# Fitting a minibinder to a YdhG-like domain

This site on a YdhG-like domain-containing protein posed a mixed chemical problem. Its strands and loops placed tryptophan, isoleucine and leucine among lysines, arginines and acidic residues. A binder had to cover nonpolar surface while leaving charged groups with partners or access to water.

Target sequence: MGSRKSPSAGSVADYIAGLSPRLRGDVEALRCAILASADDIGEEIKWNAPSFYTGEHFATMRLNGKVPLQLILHLGAKKSSIAHDSIEDPQRLLQWLGPDRACISFRSPGAVAKQVAPVQHIVRQWVHHVPARAAG

Starting minibinder, 89 residues: MSSLEEKYKKDILKIAKKFNIDEKNAINAIMGVLIHFSDEDIKEILKIFSEGKNLEDMEKRIDEVENLPSEAEKEELKELLKDFFEKLQ

Predicted complex (target, then binder):
């Protein structure tokens, strides 16, 4: 019976554990899909939500909107735009918010699990546009 | 830092000073609001933060904005602002 505070208080795992049961499954599925999309993707809480990075943060979850779960894909400081046609998205999952950001919305329970492959396809491509951590 | 943080950092820091919020906390919280909106909407949202005196005044200003496209987006923004100010307490 662990009653002490977690050493990683504020971690993505802690965040997910605190979600309603209704959201937890979809959020965990999305987390796992993102982490499996490429090598060396890290995670932490940033901007009050699960966020993912390869050096700069490039993907951040949004909950508590009128859409139950969204993934925002964005760029680091060194790159201010991405050509929309440079991301193959045959299922049209992306809703572009501007030259540097796009959104994937998951509108119903279980939607993440049905779309893992196309989500991972988008994430793999997006990561190529985000500067990696400098060698050093 | 994201490209969006870099683009709006000066505006965010002015808001932090206005509401006497720690700069790191202001960037974290305001980015949580902004990242979901188009660039055009972000400009209107930042104007609301800059000109609004408090949550109630900002909610009135949101209702008056012609450039936000829908009542649903206005309500989402109000909920985000409510959360923002509650976390400052």
């Amino acid at each position: 019976m662990g009653s002490r505070k977690s050493p990683s208080a504020g971690s993505v795992a802690d965040y997910i554990a605190g979600l309603s049961p209704r959201l937890r499954g979809d959020v965990e599925a999305l987390r796992c899909a993102i982490l499996a999309s490429a090598d060396d993707i890290g995670e932490e809480i940033k901007w009050n939500a699960p966020s993912f990075y390869t050096g700069e943060h490039f993907a951040t979850m949004r909950l508590n909107g009128k859409v139950p779960l969204q993934l925002i894909l964005h760029l680091g400081a060194k790159k201010s735009s991405i050509a929309h046609d440079s991301i193959e998205d045959p299922q049209r999952l992306l809703q572009w918010l501007g030259p540097d950001r796009a959104c994937i919305s998951f509108r119903s329970p279980g939607a993440v699990a049905k779309q893992v492959a196309p989500v991972q396809h988008i994430v793999r491509q997006w990561v190529h546009h985000v500067p990696a951590r400098a060698a050093g | 830092m994201s490209s969006l943080e870099e683009k709006y950092k000066k505006d965010i820091l002015k808001i932090a000073k206005k509401f006497n919020i720690d700069e790191k906390n202001a960037i974290n919280a305001i980015m949580g609001v902004l990242i979901h909106f188009s660039d055009e909407d972000i400009k209107e949202i930042l104007k609301i933060f800059s000109e609004g005196k408090n949550l109630e005044d900002m909610e009135k200003r949101i209702d008056e904005v012609e450039n936000l496209p829908s009542e649903a987006e206005k309500e989402e923004l109000k909920e985000l602002l409510k959360d923002f100010f509650e976390k400052l307490q």

Every structure here was modelled, and each outcome reflected a computed assessment of the interface, with no affinity measured. Each variant was built on the incumbent, the best design up to that point, and compared with it. All replacements were in the binder.

## The amino terminus and the end of helix 2

Methionine in place of Ser2 left predicted binding about the same. The serine had rested against target Trp47, whereas methionine found no lasting partner. The pose shifted, giving binder Asp83 a salt bridge to target Arg4 while binder Asn28 lost its hydrogen bonds to target Trp47 and Asn48. These changes may have offset each other, and the starting design remained the incumbent.

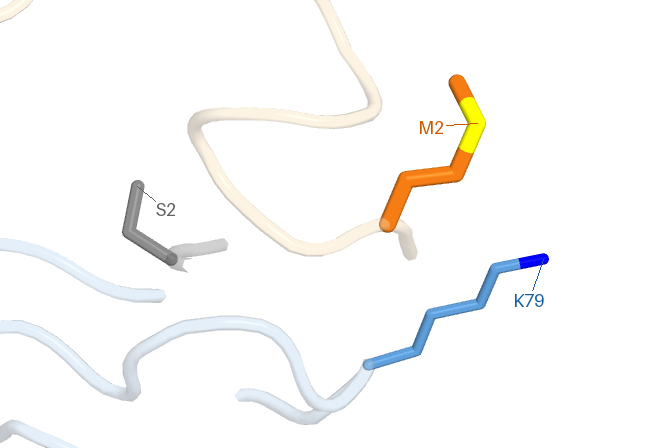
Methionine (orange, new) in place of Ser2 (gray, old) with target Lys79 (blue), the old binder laid onto the new pose. In every panel, a dashed line is a polar contact in that particular model; only those that persist from model to model count as bonds in the text.

With leucine in place of His36, the binder was predicted to bind more tightly. This helix 2 histidine had lain against target Arg62 and hydrogen-bonded to it. Leucine gave up the bond, kept the packing and also reached target Ile72. Covering that nonpolar strand residue plausibly outweighed the losses, which included the bond from binder Asn28 to the target Trp47 backbone. Leu36 was carried forward.

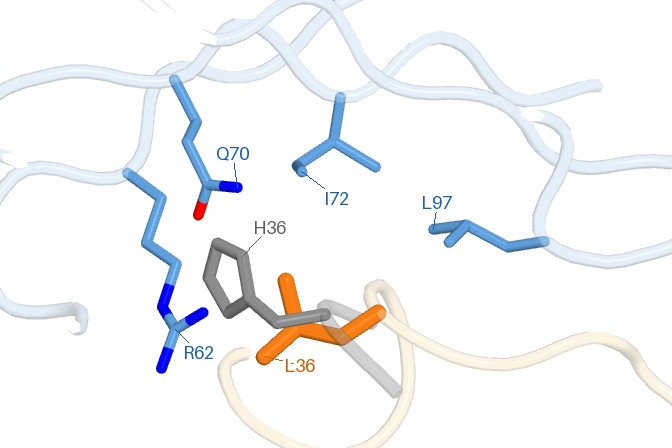
Leucine in place of His36, with target Arg62, Gln70, Ile72 and Leu97.

## The loop after helix 2 and the flanking helices

Aspartate in place of Glu5, proline in place of Phe37 and phenylalanine in place of Lys87 made binding far less likely, by the model. The variant could not be placed reliably. Binder Glu5 had engaged target Lys46 and Trp47, the Phe37 backbone had hydrogen-bonded to target Arg101, and Lys87 had only grazed target Asn64. A shorter acid might have fallen short, or proline might have distorted the loop, but neither was tested alone.

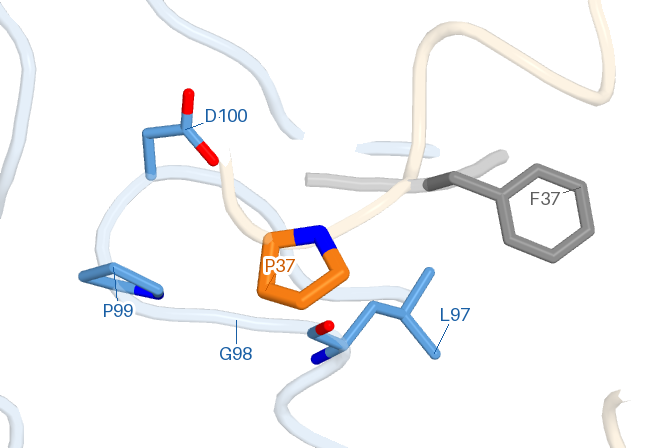
Proline in place of Phe37, laid onto the earlier pose, with target Leu97, Gly98, Pro99 and Asp100.

Histidine in place of Phe37, serine in place of Asp39 and glutamine in place of Leu80 were together predicted to stabilize the complex. Binder Asp39 had formed a salt bridge with target Arg101 but sat near the like charge of target Asp100. Serine hydrogen-bonded to both, and binder Ser38 settled against target Gly98. Position 37 kept its backbone bond, and position 80 still only brushed target Arg62. Relief of repulsion was a plausible cause, though not an isolated one. All three replacements entered the incumbent.

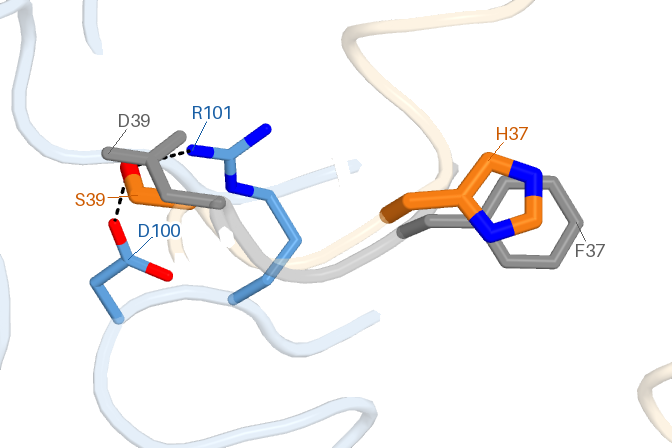
Serine in place of Asp39 and histidine in place of Phe37, with target Asp100 and Arg101.

## Helix 1 and the target loops beside it

A variant with arginine in place of Ser3, proline in place of Glu40 and aspartate in place of Glu76 scored far below the incumbent. Binder Ser3 had hydrogen-bonded to target Glu56 and the Ala77 backbone. Arginine formed a salt bridge with Glu56 instead, but approached the positive target Lys78. Proline lost the contact of Glu40 with target Pro99, while Asp76 kept the salt bridge to target Arg62. Charge repulsion or a stiffened loop could have contributed.

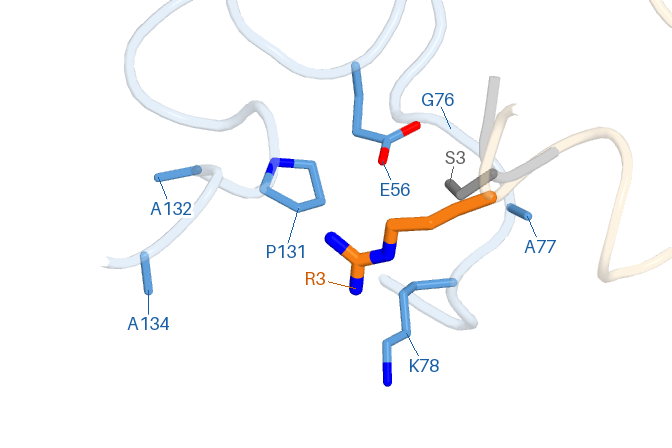
Arginine in place of Ser3, with target residues including Glu56, Ala77, Lys78 and Pro131.

Predicted binding was much weaker with leucine in place of Glu5 and threonine in place of Ala29. No dependable pose emerged. Ala29 had scarcely met target Asn48, whereas Glu5 had supplied a salt bridge to target Lys46 and a hydrogen bond to target Trp47. Leucine's side chain could offer neither, making it the likelier cause.

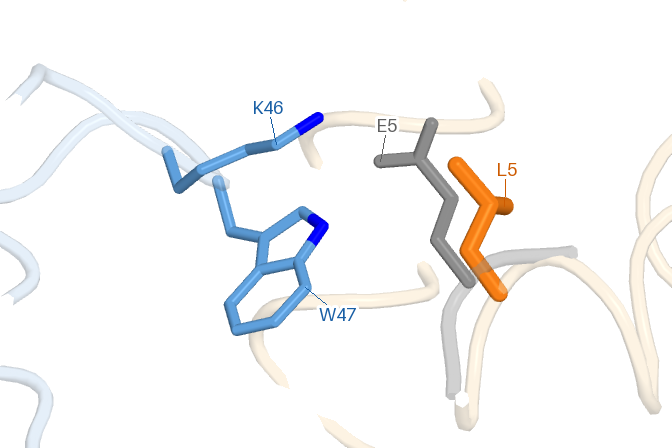
Leucine in place of Glu5, laid onto the earlier pose, with target Lys46 and Trp47.

Valine in place of Ser3, on its own, was predicted to destabilize the complex greatly. Valine still touched target Glu56 and Ala77, but without serine's hydrogen bonds. Binder Leu4 and Lys7 gained contacts, while Ser2 lost target Trp47 and Asn28 lost target Asn48. A beta-branched side chain may have fitted poorly at the start of the helix, surrendering polar contacts for too little in return.

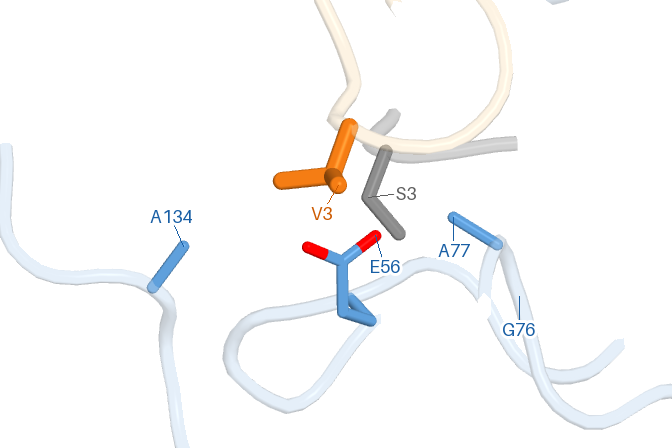
Valine in place of Ser3, with target Glu56, Gly76, Ala77 and Ala134.

Tyrosine in place of Met1 with valine in place of Leu4 scored below the incumbent. The Met1 backbone had hydrogen-bonded to target Arg133. Tyrosine lay against target Glu56 and Arg133, and its backbone bonded to that of target His57. Valine retained leucine's contacts with target Gly76 and Ala77. These contacts did not explain the decline.

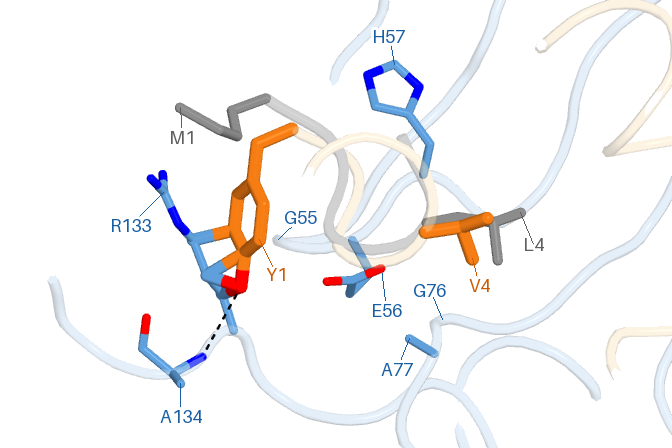
Tyrosine in place of Met1 and valine in place of Leu4, with target residues including Glu56, His57, Ala77 and Arg133.

Given methionine in place of Lys7 and leucine in place of Asp83, the binder was predicted to bind more weakly. Position 7 stayed against target Ala77. On helix 5, leucine could not reproduce the hydrogen bond from Asp83 to target Asn64, a possible but unproven source of the loss.

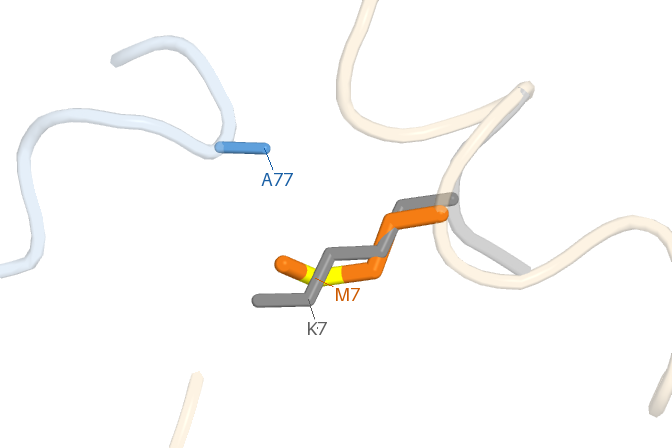
Methionine in place of Lys7, with target Ala77.

## Helix 2, its loop and the amino-terminal edge

Phenylalanine in place of Met31 and tryptophan in place of His37 left the binder far less likely to bind, by the model. Position 31 still met target Trp47, and the position 37 backbone still bonded to target Arg101. Elsewhere, binder Glu5 gained packing with target Lys46, and binder Ser3 lost its backbone bond to target Glu56. Such modest changes did not account for so large a drop.

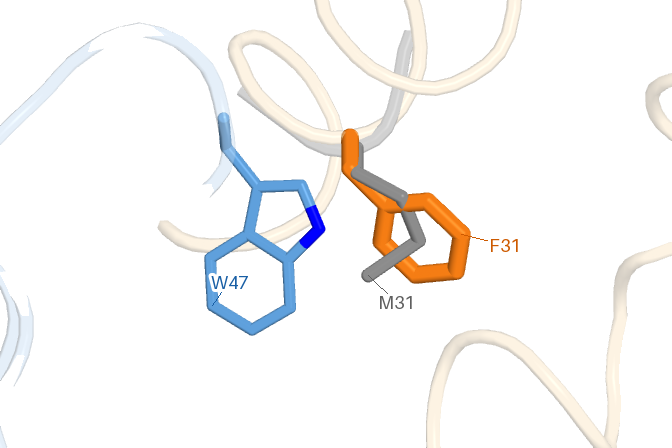
Phenylalanine in place of Met31, with target Trp47.

Histidine in place of Ser3, aspartate in place of Ser38 and methionine in place of Glu40 scored far below the incumbent. The binder's placement became uncertain, so no new contacts could be read. The replaced residues had held target Glu56, Ala77, Gly98 and Pro99. Aspartate might have put negative charge back near target Asp100, but the cause remained unresolved.

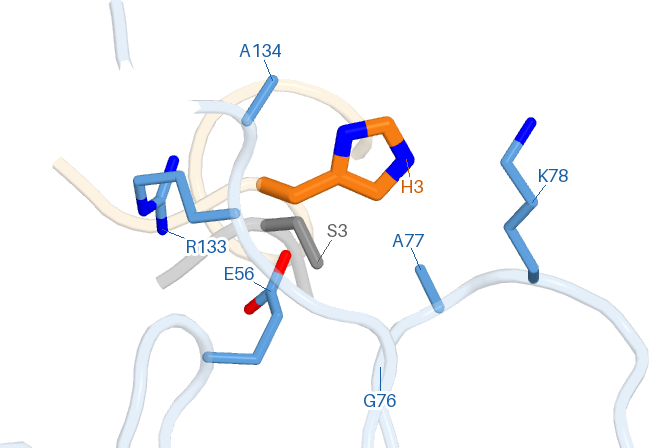
Histidine in place of Ser3, with target residues including Glu56, Gly76, Ala77 and Lys78.

Predicted binding was weaker with alanine in place of Ser3 and phenylalanine in place of Leu36. Alanine lost serine's hydrogen bonds and hardly reached target Glu56 and Ala77. Phenylalanine met target Arg62 and Ile72, as leucine had, so its extra bulk brought no new partner. Either replacement could have been responsible.

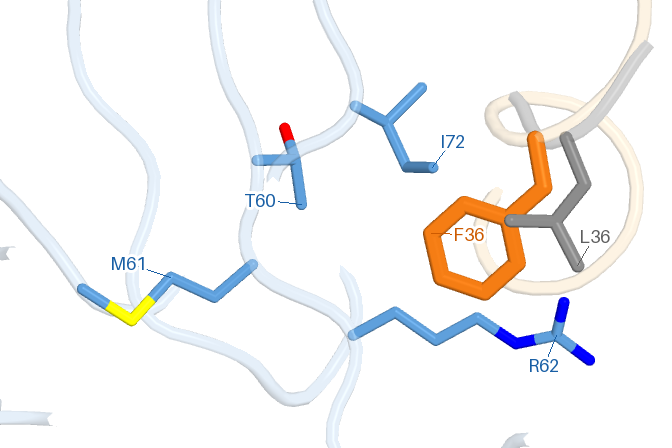
Phenylalanine in place of Leu36, with target Thr60, Met61, Arg62 and Ile72.

Tyrosine in place of Met1, tyrosine in place of Ile35 and leucine in place of Ser38 were predicted to destabilize the complex severely. Binder Tyr35 kept isoleucine's contacts and added target Ile72 and His74. However, position 1 lost its bond to target Arg133, Leu38 only skimmed target Gly98, and the binder Ser39 backbone released target Asp100. Broader packing on the strands apparently did not compensate for losses at the edges.

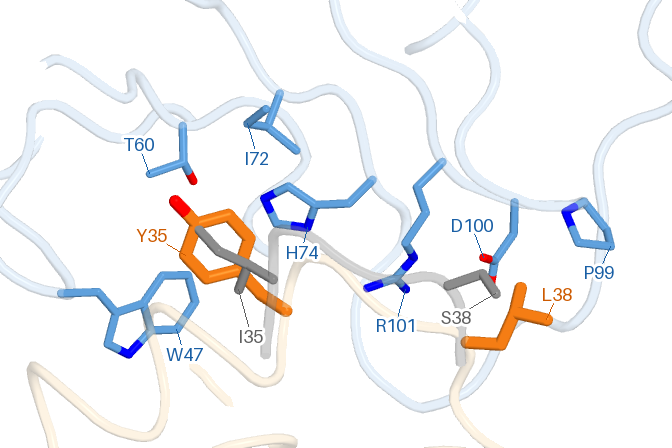
Tyrosine in place of Ile35 and leucine in place of Ser38, with target residues including Trp47, Ile72, His74 and Arg101.

By the model, binding was much less likely with isoleucine in place of Glu5, tyrosine in place of Asn28 and asparagine in place of Ala29. No trustworthy arrangement was found. Isoleucine removed the acid that had served target Lys46 and Trp47, and tyrosine may have crowded the spot where Asn28 had met target Trp47 and Asn48. Once again a variant lacking Glu5 had no clear pose, though never with that change alone.

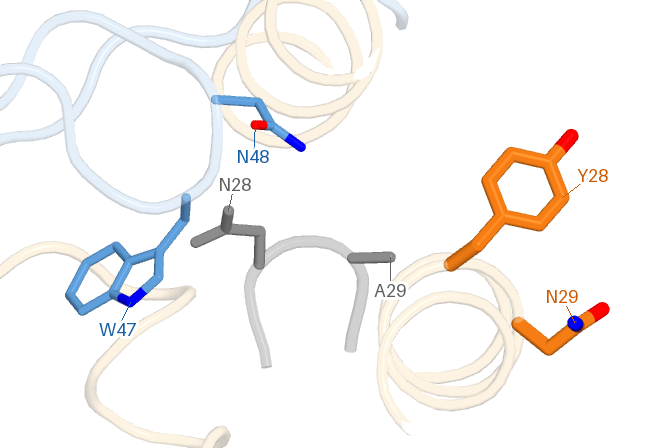
Tyrosine in place of Asn28 and asparagine in place of Ala29, laid onto the earlier pose, with target Trp47 and Asn48.

Tyrosine in place of Ser2 scored far below the incumbent. Like methionine earlier, it left target Trp47 without finding a stable partner, and the pose moved. Binder Asn28 and Met31 gained contacts with target Asn48, but binder Ser3 lost its bonds to target Glu56 and Ala77. Since methionine had been tolerated in the starting design, the cost probably lay in this particular rearrangement.

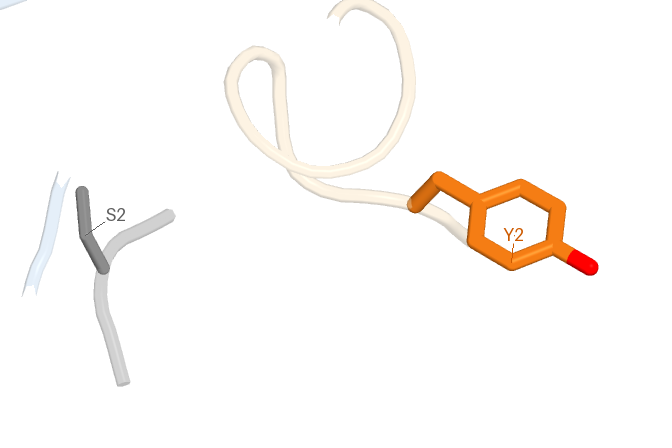
Tyrosine in place of Ser2, the old binder laid onto the new pose, with no target residue close enough to draw.

## The target's strands and their bordering loops

Asparagine in place of Leu36 and glutamine in place of His37 scored about level with the incumbent, which was retained. Asparagine kept the packing against target Arg62 and Ile72 and hydrogen-bonded to target Arg62 and Gln70. Glutamine preserved the backbone bond to target Arg101. Meanwhile, target Glu56 exchanged its bonds with binder Ser3 for bonding with Ser2. Position 36 thus seemed to tolerate a polar side chain that still reached Ile72.

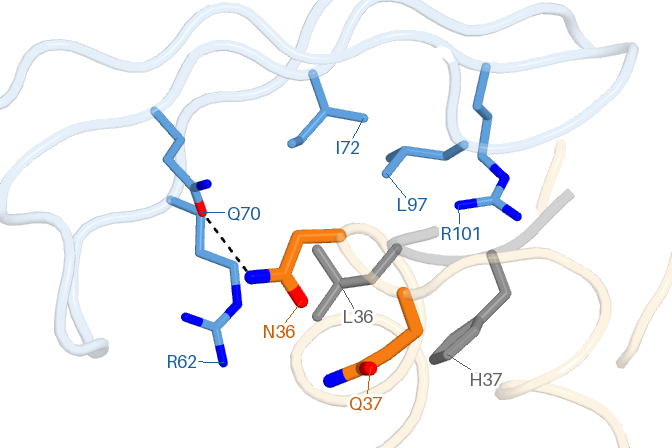
Asparagine in place of Leu36 and glutamine in place of His37, with target Arg62, Gln70, Ile72, Leu97 and Arg101.

With glutamate in place of Lys7, aspartate in place of Asn28 and proline in place of Ser38, the binder was predicted to bind far more weakly. Each position kept its target partners: Ala77 for position 7, Trp47 and Asn48 for 28, and Gly98 for 38. The contacts therefore gave no explanation, although partial burial of a charge or strain in the loop was conceivable.

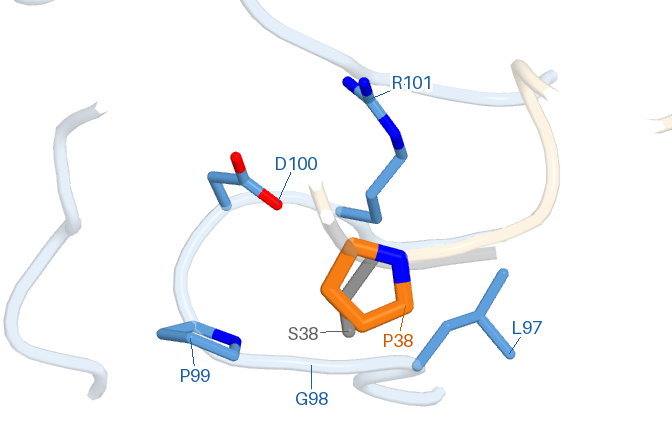
Proline in place of Ser38, with target Leu97 through Arg101.

Tryptophan in place of Ser3 and glutamine in place of Ile35 made predicted binding stronger. The pose shifted, and binder Trp3 lay against target Lys79, Ser80 and Asp100, its backbone hydrogen-bonding to those of target Leu75 and Gly76. Binder Gln35 kept isoleucine's contacts with target Trp47, Thr60 and Arg101, and added packing and a hydrogen bond with target Arg62, a natural donor for an amide oxygen.

Binder Met1 now engaged target Glu56 and Ala77, binder Leu4 moved from target Gly76 to Arg101, and binder Glu5 lost its salt bridge to target Lys46. Unlike the other replacements of Ser3, tryptophan may have repaid the lost bonds with a different anchorage, though its share could not be separated from glutamine's. Both were kept.

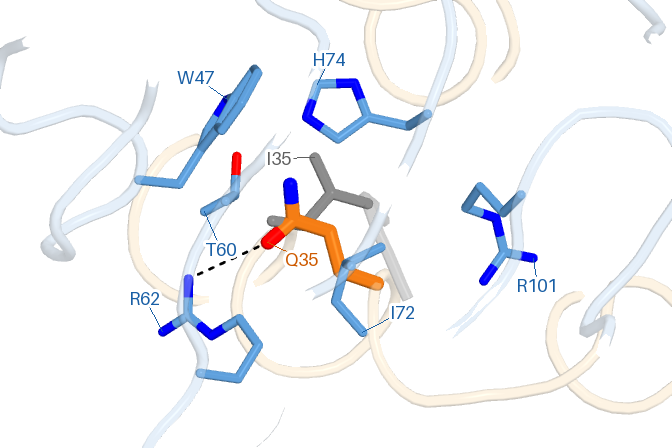
Glutamine in place of Ile35, with target Trp47, Thr60, Arg62, Ile72, His74 and Arg101.

## The interface as a whole

That variant was the best overall and scored far above the start, with a confidently modelled interface. It carried Trp3, Gln35, Leu36, His37, Ser39 and Gln80.

Final sequence: MSWLEEKYKKDILKIAKKFNIDEKNAINAIMGVLQLHSSEDIKEILKIFSEGKNLEDMEKRIDEVENLPSEAEKEELKEQLKDFFEKLQ

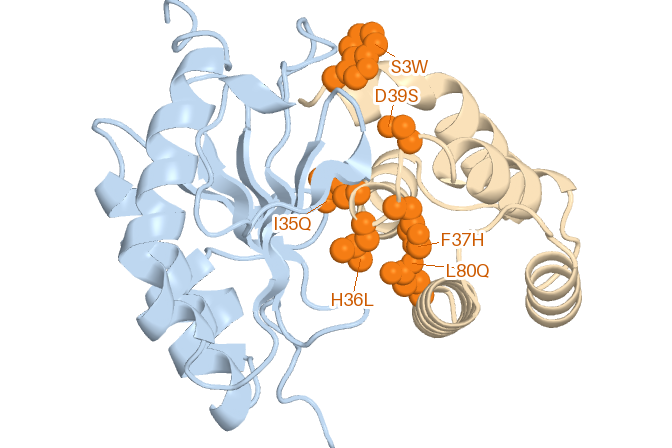
The final complex, with the target pale blue, the binder pale orange and side chains differing from the start as orange spheres.

The predictions favored a binder that surrounded target Trp47 with Ser2, Glu5, Asn28 and Met31: small polar residues, a long hydrogen-bond acceptor and a flexible nonpolar chain. Around target Arg62 they favored an amide at position 35 and a medium-sized side chain at 36, where leucine ultimately met target Arg62, Asn64 and Gly65. Position 3 suited serine in the earlier pose, or tryptophan when accompanied by Gln35.

Beside target Asp100 and Arg101, the preferred designs had a small, neutral hydrogen-bonding residue at position 39, while position 37 worked through its backbone. On helix 5, binder Glu73 and Glu76 engaged target Lys66, and Gln80 bonded to the backbone of target Asn64.

The clearest replacements to avoid were valine at position 3 and tyrosine at 2, each tested alone. With less certainty, because they came in combinations, the predictions also disfavored removing Glu5, placing aromatic rings at 28, 31, 35 or 36, and putting proline in the loop after helix 2.